# Substitutions in a nanobody against an actinomycete monooxygenase

The target is an antibiotic biosynthesis monooxygenase from Actinomycetes, possibly a single domain of the full protein. The site combines helical surface, a loop and a stretch of strand, and carries both acidic and basic side chains.

Target sequence: MVPLIAIVELHIDVTKADDAKTAIREMLSETRSFDGCERVDVLVDQDDPGHLRLYEVWETKEHNAAYSQWRRGPGRSTSLGPLLTTTPASAKFAVDDSI

Starting nanobody (VHH): QVQLVESGGGLVQVGGSLRLSCVVSGSVSNIRIMGWYRQAPGKRREMVADIESSGSAWYAGSVKGRFTISRDNAKKTSYLQMNNVKPEDTGVYYCRLQAYRSYWGQGTQVTVSS

In silico complex, binder last:
Amino acid sequence: MVPLIAIVELHIDVTKADDAKTAIREMLSETRSFDGCERVDVLVDQDDPGHLRLYEVWETKEHNAAYSQWRRGPGRSTSLGPLLTTTPASAKFAVDDSI
Amino acid sequence: QVQLVESGGGLVQVGGSLRLSCVVSGSVSNIRIMGWYRQAPGKRREMVADIESSGSAWYAGSVKGRFTISRDNAKKTSYLQMNNVKPEDTGVYYCRLQAYRSYWGQGTQVTVSS
């Protein structure tokens, strides 16, 4: 089984940072409950405090796919969007152990 | 190897109290998050409470004000104090930790009876 790395780009409105961080924590409590969610870190851009990245490690791509499908339906967040300055973007990566 | 062992589950009457404990054994460092999750039959596993190494805690809305999570960093132990339990609190309660990866316990059954 090959781990899947998901990186999610978030740009929060810094004037609402406390609310944004609270909304993100609530969302991540759901993420962490899913099978195969091995690790989630919230990274803060050292040159831009409004630029965050979620670094997610999933046991398999299938585990992440099930979670992503849930987020597009019943798990859709309605509280985070108003606290962001741009639409979130995500990218998926596989680990290349050969290098 | 890392093991999480839950204890304290069982039968409790509506309105009663129960205290769950989770002891981490094995070699693991930098335990950032310890938490409790639960799964009722036919439902998805849900977060009940998380606690960071700093002591900052977060609760599901359905248990806020009734449950309290705490941790002892030196003993690598977390506790879930369940007060004023309701029938909807019935389920299997799992201990979780996140360090460089996540580890789960095997679960302990909590059954709330009238």
């Amino acid at each position: 089984m090959v781990p899947l790395i998901a990186i999610v780009e978030l740009h929060i409105d810094v004037t609402k940072a406390d609310d944004a961080k609270t909304a993100i924590r609530e969302m991540l409590s759901e993420t962490r409950s899913f099978d195969g969610c091995e690790r989630v870190d919230v990274l803060v851009d050292q040159d831009d405090p409004g630029h965050l990245r979620l670094y997610e490690v999933w046991e398999t791509k299938e585990h992440n796919a099930a979670y992503s499908q849930w987020r597009r339906g019943p798990g859709r967040s309605t509280s985070l969007g108003p606290l962001l300055t741009t639409t979130p973007a995500s990218a998926k990566f596989a680990v290349d152990d050969s290098i | 190897q890392v093991q999480l062992v839950e204890s304290g589950g069982g039968l409790v009457q509506v309105g009663g109290s129960l205290r769950l404990s989770c002891v981490v054994s094995g070699s693991v460092s930098n335990i950032r998050i310890m938490g409790w999750y639960r799964q009722a039959p036919g439902k998805r596993r849900e977060m009940v409470a998380d606690i960071e190494s700093s002591g900052s805690a977060w609760y599901a809305g359905s248990v806020k004000g009734r449950f309290t999570i705490s941790r002892d960093n030196a003993k690598k132990t977390s506790y879930l104090q369940m007060n004023n339990v309701k029938p909807e609190d019935t389920g299997v309660y799992y201990c979780r930790l996140q360090a460089y990866r996540s580890y789960w316990g095997q679960g302990t059954q909590v059954t709330v009876s009238s």

Numbering is sequential along each chain and follows no antibody scheme. All structures and outcomes here come from structure prediction, with no binding measured. Each mutant is made from, and compared with, the best design so far, called the reference. Substitutions are always in the binder.

## p.Arg96Lys

Binder Arg96, in CDR3, packs against target Arg32, bringing like charges together. The predicted effect of p.Arg96Lys on binding, judged against the starting design, is an improvement, and this mutant becomes the reference.

Lys96 hydrogen-bonds to the backbone of target Arg32. Binder Asp50 and Ser56 engage target Arg25, while binder Trp58 leaves target Thr22. Lysine is still positive, but its smaller head group probably fits more easily beside the target arginine.

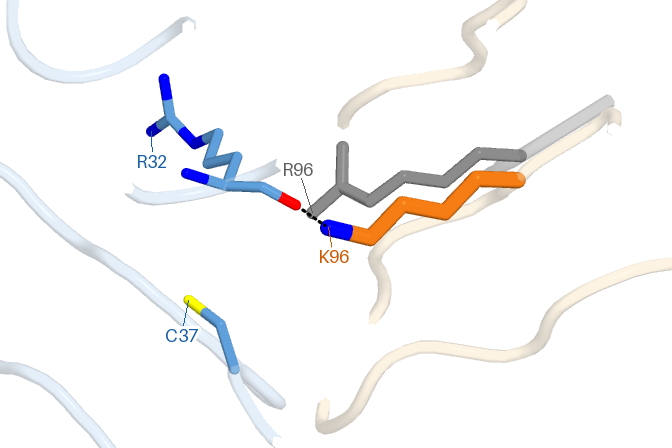
p.Arg96Lys near target Arg32 and Cys37, with the old side chain gray, the new one orange and target residues blue. Each close-up shows one of several predicted models, with close polar atoms joined by dashes; the text follows the consensus of the predictions, so the two can differ.

## p.Asp50Asn

Binder Asp50, in CDR2, forms a salt bridge with target Arg25. The mutant's predicted hold on the target is far looser than the reference's.

No reliable pose emerges. Asparagine keeps roughly the same shape but lacks the charge, which suggests that the salt bridge matters.

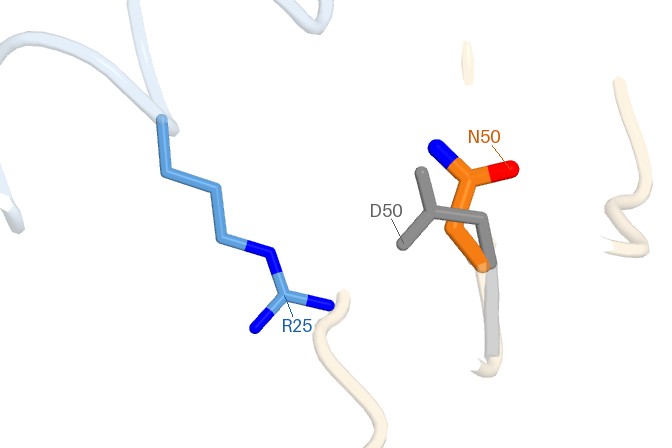
p.Asp50Asn laid onto the reference pose, beside target Arg25.

## p.Arg32His/p.Ser56Gln

Binder Arg32, in CDR1, pairs with target Asp41 while lying near the like-charged target Arg32. Binder Ser56, in CDR2, hydrogen-bonds to target Arg25. With both substitutions in place, the binder is predicted to underperform the reference by a wide margin.

Its placement is uncertain. Shorter, mostly neutral histidine may fail to pair with target Asp41, or glutamine may crowd target Arg25; the two effects cannot be separated.

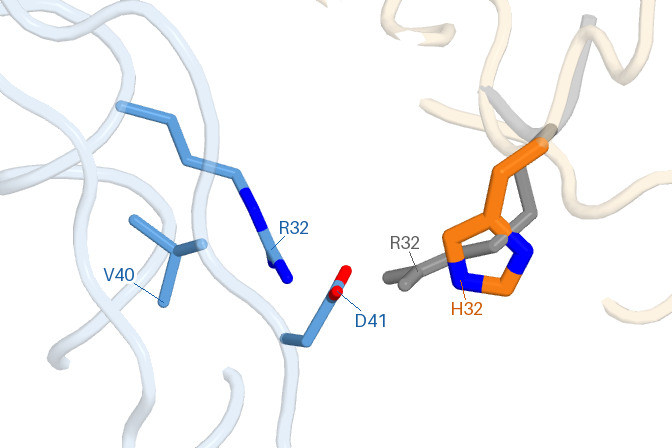
p.Arg32His with target Arg32, Val40 and Asp41.

## p.Ser102Gly

Binder Ser102, in CDR3, packs against target Glu38 and hydrogen-bonds with it, partly backbone to backbone. The computed effect of p.Ser102Gly on binding is an improvement, so the reference now includes it.

Gly102 keeps a backbone hydrogen bond to target Glu38. Binder Lys96 gains contacts with target Cys37 and Glu38, and binder Met47 with target Ser33. Against that, binder Arg45 loses target Asp35, and binder Glu52 and Ser56 lose bonds to target Arg25. Removing the side chain may let CDR3 settle better against the strand.

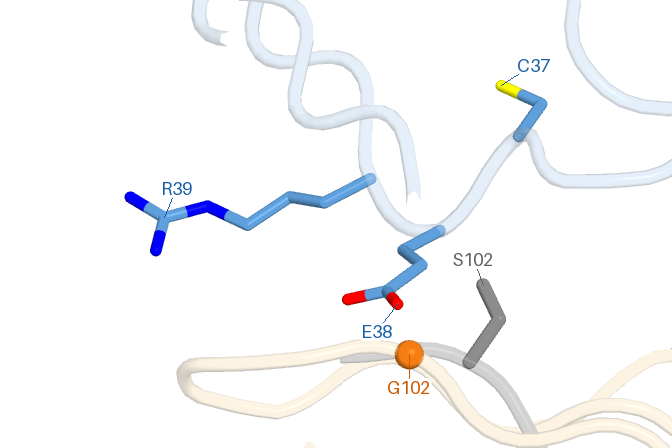
p.Ser102Gly with target Cys37, Glu38 and Arg39.

## p.Arg32Tyr/p.Leu97Trp

Binder Arg32 is salt-bridged to target Asp41, and binder Leu97, in CDR3, only grazes target Glu38. The mutant's modelled hold is much looser than the reference's.

The prediction finds no convincing arrangement. Both mutants lacking binder Arg32 fare badly, hinting that its salt bridge is needed, but each has a second substitution, and bulky tryptophan could be responsible here.

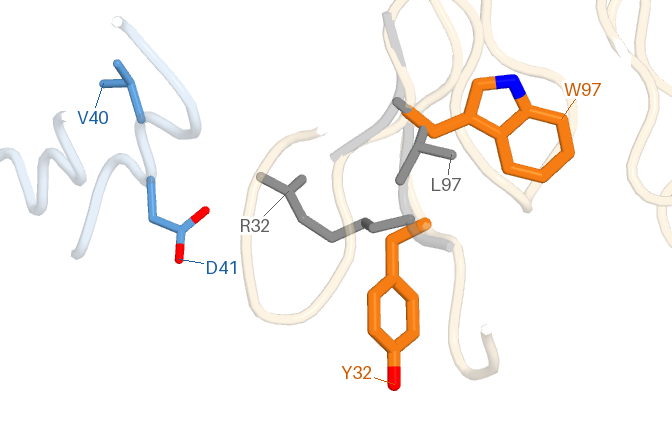
p.Arg32Tyr/p.Leu97Trp with target Val40 and Asp41.

## p.Gln98Glu

Binder Gln98, in CDR3, packs against target Arg39 and hydrogen-bonds to target Asp41. With p.Gln98Glu in place, the binder is predicted to outbind the reference, and replaces it.

Glu98 still packs against target Arg39, forms a salt bridge with target Arg32 and hydrogen-bonds to the backbone of target Val40. Binder Arg45 regains target Asp35. A negative charge of nearly unchanged shape plausibly suits a spot flanked by arginines.

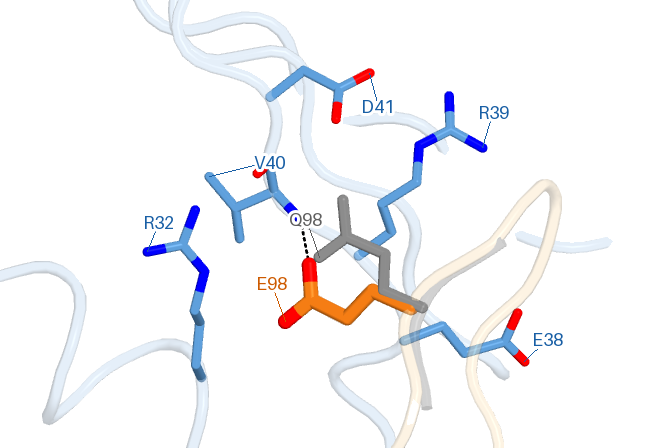
p.Gln98Glu with target Arg32 and Glu38 through Asp41.

## p.Asp50Glu/p.Trp58Ser

In CDR2, binder Asp50 pairs with target Arg25, and binder Trp58 lies against target Arg25 and Ser29. The predicted effect of these substitutions on binding is a large reduction.

Neither new residue keeps a stable contact, and the pose shifts. Binder Arg44 trades target Phe34 for Glu30, binder Tyr37 and Arg45 lose contacts, and binder Lys96 and Trp104 find new backbone partners. CDR2 seems to have lost its footing on the helix, through either substitution or both.

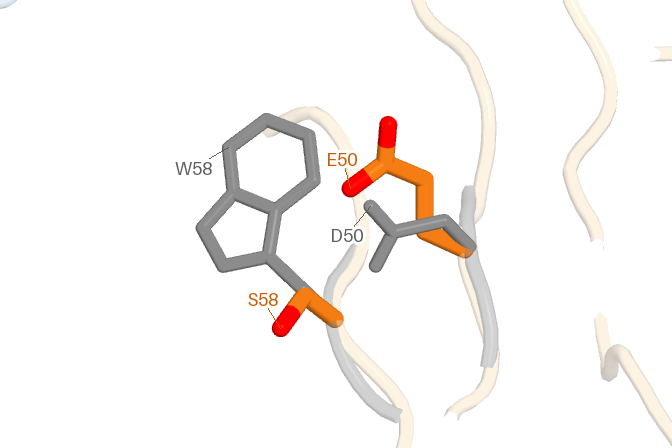
p.Asp50Glu/p.Trp58Ser, with the reference binder laid onto the mutant's pose.

## p.Ile33Leu

Binder Ile33, in CDR1, makes only glancing contact with target Arg32. The mutant's predicted hold is neither firmer nor looser, and the reference stays.

Leu33 packs against target Arg32, but binder Met47 loses that residue and binder Trp58 loses target Ser29. The gain and losses may simply cancel.

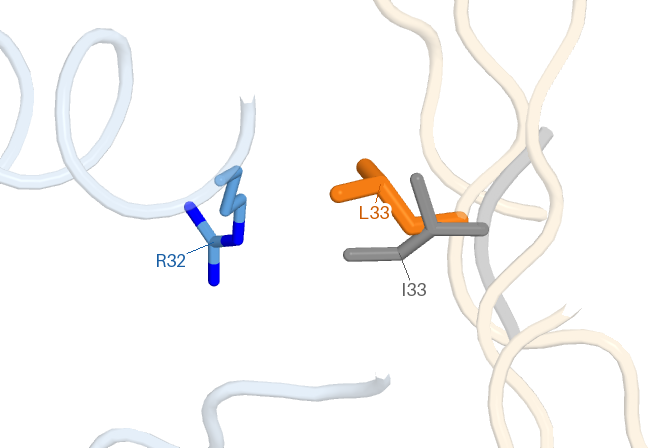
p.Ile33Leu beside target Arg32.

## p.Ala99Val

Binder Ala99, in CDR3, hydrogen-bonds through its backbone to target Arg39. With p.Ala99Val in place, predicted binding falls far short of the reference.

No dependable pose is found. Valine could make the same backbone bond, so the contacts do not explain this; its branched side chain may disturb the loop's shape.

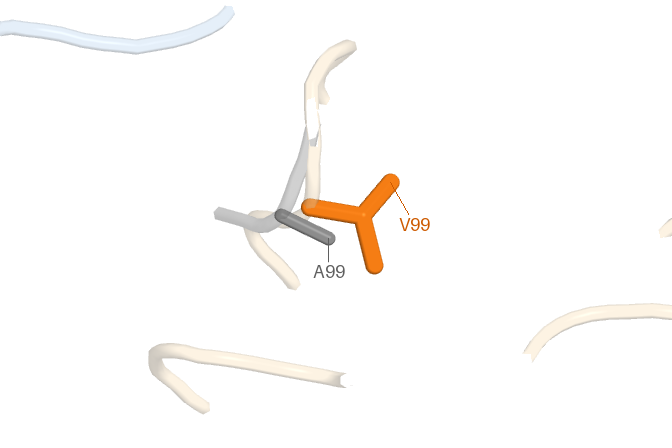
Close-up of p.Ala99Val in the binder.

## p.Ile33Leu/p.Glu98Gln

Binder Ile33 brushes target Arg32, while binder Glu98 forms a salt bridge with it and contacts target Arg39 and Val40. The computed effect of the pair on binding is a reduction.

Leu33 has no persistent contact. Gln98 keeps target Arg39 and Val40 but exchanges the salt bridge for a hydrogen bond to target Asp41. Since p.Ile33Leu alone is neutral, the lost charge is the likelier cause.

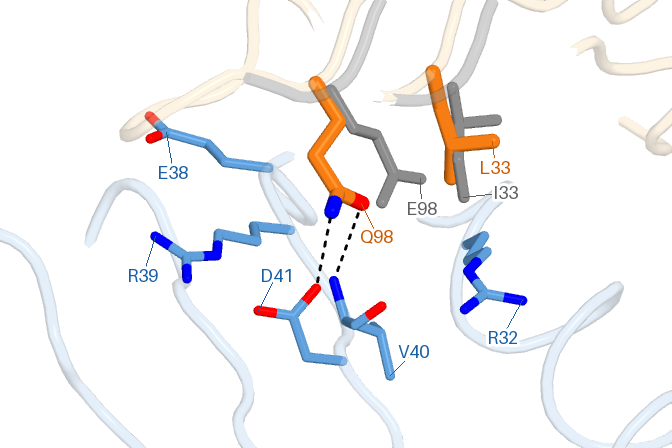
p.Ile33Leu/p.Glu98Gln with target Arg32 and Glu38 through Asp41.

## p.Leu97Phe

Binder Leu97 lies just within reach of target Glu38. The mutant's modelled hold is about as firm as that of the reference, which is retained.

Phe97 makes no lasting target contact, though binder Trp104 gains a hydrogen bond to the backbone of target Cys37. This side chain probably contributes little directly.

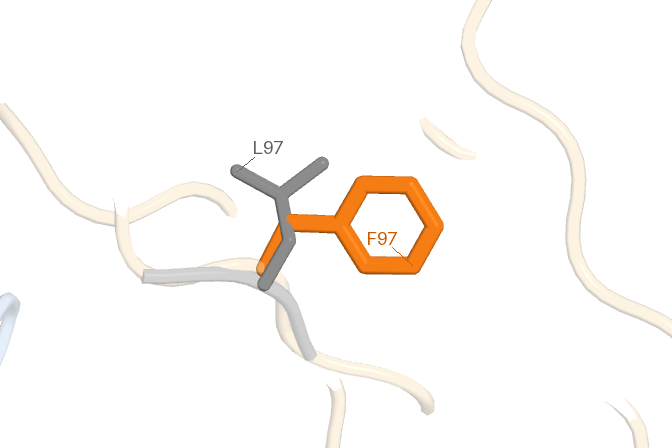
Close-up of p.Leu97Phe in the binder.

## p.Tyr100Ser

Binder Tyr100, in CDR3, hydrogen-bonds to target Arg39 through its backbone. With p.Tyr100Ser in place, the binder is predicted to match the reference, and the substitution is not kept.

Ser100 makes the same bond, so the aromatic ring appears dispensable.

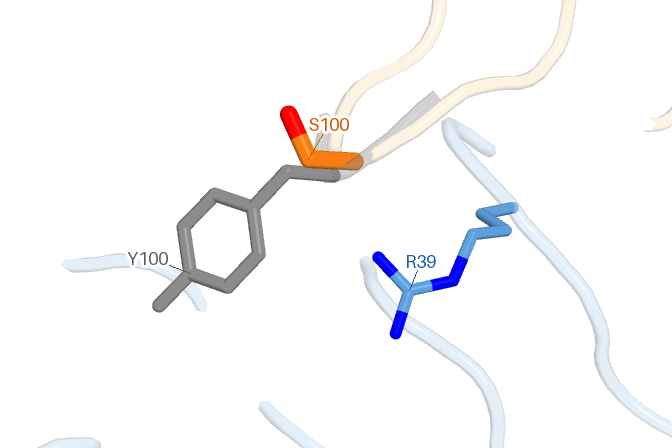
p.Tyr100Ser beside target Arg39.

## p.Asp50Glu

Binder Asp50, salt-bridged to target Arg25, is now lengthened on its own. The predicted effect on binding is a reduction.

Glu50 loses the bridge and only skims target Ser29 and Arg32, while binder Met47 and Trp58 lose packing on those residues. Taken with p.Asp50Asn, this suggests that the position needs both aspartate's charge and its short reach. The drop is smaller than with p.Asp50Glu/p.Trp58Ser, implying that removing the tryptophan adds damage.

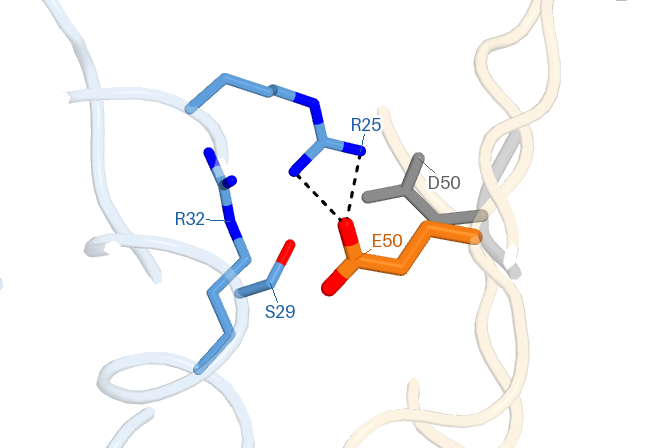
p.Asp50Glu with target Arg25, Ser29 and Arg32.

## p.Ala57Thr/p.Tyr100Glu

Binder Ala57, in CDR2, has no consistent target contact, and binder Tyr100 has its backbone bond to target Arg39. The mutant's predicted hold is firmer, and both substitutions enter the reference.

Thr57 lightly touches target Arg25, and Glu100 keeps the backbone bond. Binder Glu52 regains its salt bridge with target Arg25, and binder Gly102 pairs backbone to backbone with target Glu38. Binder Arg101 and Trp104 lose packing on target Pro3 and Ser33, respectively. Both loops may be seated better, but neither substitution can be credited alone.

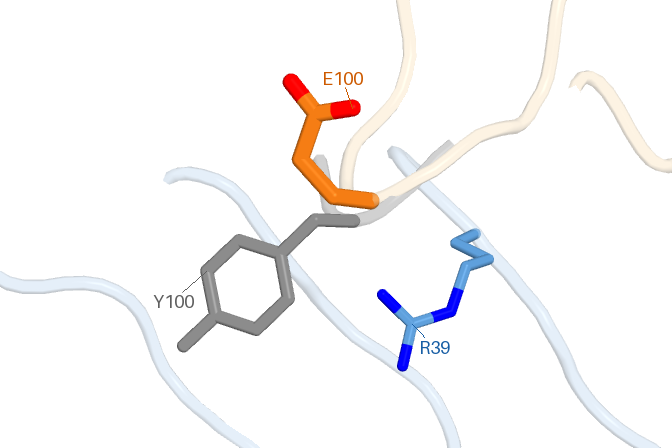
p.Tyr100Glu beside target Arg39.

## p.Glu98Gln

Binder Glu98 packs against target Arg32 and Arg39, pairs with the former's charge and bonds to the target Val40 backbone. With p.Glu98Gln in place, the binder is expected to underperform the reference.

Gln98 keeps target Arg39 and Val40 and reaches Asp41, but loses Arg32. Binder Trp104 regains target Ser33. This isolated reversal supports the inference that the negative charge is what helps.

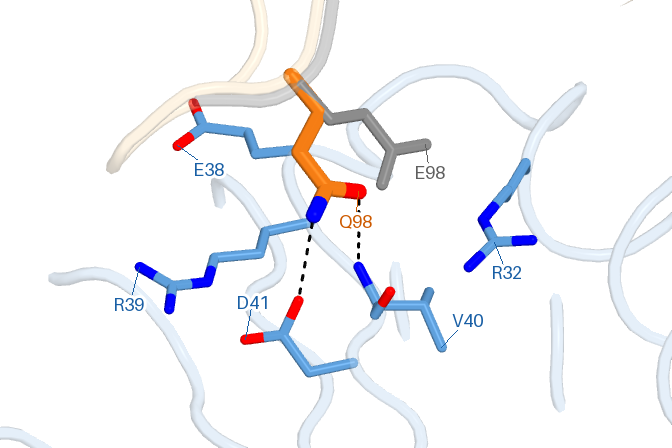
p.Glu98Gln with target Arg32 and Glu38 through Asp41.

## p.Trp58Leu

Binder Trp58 spreads over target Arg25, Glu26 and Ser29. The computed effect of p.Trp58Leu on binding is a large reduction.

Leu58 still touches target Arg25 and Glu26 but misses Ser29. Binder Met47 loses target Arg32, while binder Ile33 and Trp104 gain packing. Leucine, like serine, probably cannot cover the helix as the broad indole ring does.

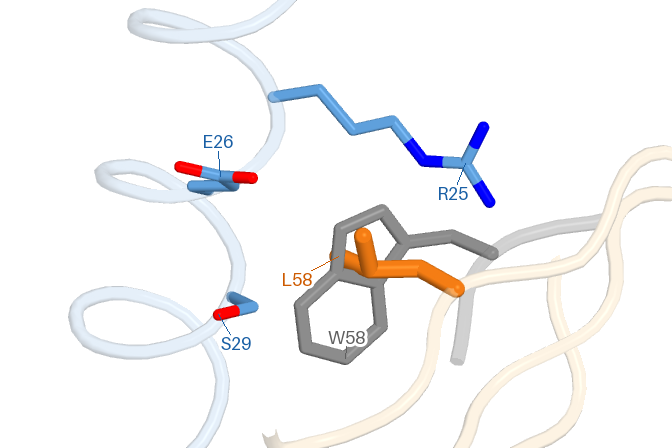
p.Trp58Leu with target Arg25, Glu26 and Ser29.

## p.Glu98Pro

Binder Glu98 links target Arg32, Arg39 and Val40. The mutant's predicted hold is far looser than the reference's.

The binder cannot be placed with confidence. Proline removes the charge, as glutamine does, but also shortens the side chain and constrains the backbone, which may explain the larger loss.

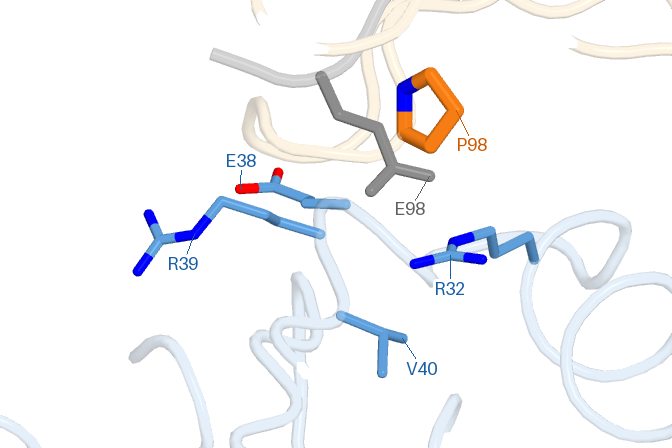
p.Glu98Pro laid onto the reference pose, with target Arg32, Glu38, Arg39 and Val40.

## The resulting design

The best design carries p.Ala57Thr/p.Arg96Lys/p.Gln98Glu/p.Tyr100Glu/p.Ser102Gly. It is predicted to bind far better than the starting nanobody, with a confidently modelled interface.

Final sequence: QVQLVESGGGLVQVGGSLRLSCVVSGSVSNIRIMGWYRQAPGKRREMVADIESSGSTWYAGSVKGRFTISRDNAKKTSYLQMNNVKPEDTGVYYCKLEAERGYWGQGTQVTVSS

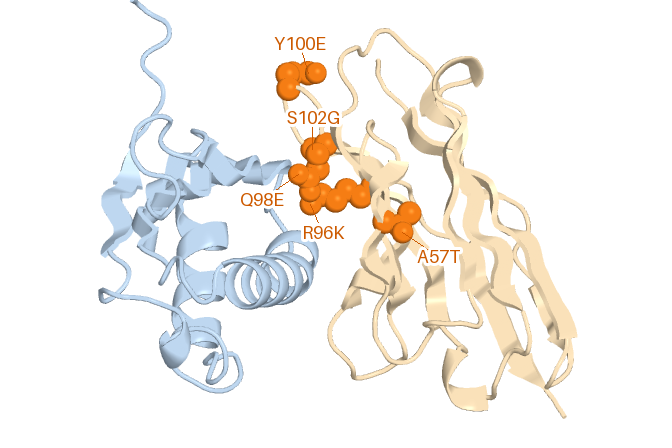
The final complex, with the target pale blue, the binder pale orange and side chains that differ from the start as orange spheres.

## What this target wants from a binder

The predictions favor acidic partners for the target's helical arginines: aspartate at binder position 50, supported by Glu52 and Ser56, for target Arg25, and glutamate at binder position 98 for target Arg32. They also favor tryptophan at binder position 58, lying across the helix.

In CDR3, they favor lysine over arginine at 96 and glycine over serine at 102, with the backbone bonding to target Glu38 and Arg39. Binder positions 33, 97 and 100 tolerate some variation. Thr57 and Glu100 are supported only as a pair.

Binder Arg32 and Arg101 pair with target Asp41 and Glu38, respectively, and framework Tyr37, Arg44, Arg45 and Met47 cover target Ser29, Arg32 through Asp35, and Trp70. These seem worth keeping, though none is tested alone.

The predictions disfavor neutralizing or lengthening binder Asp50, shrinking Trp58, replacing Glu98 with glutamine or proline, and putting valine at position 99.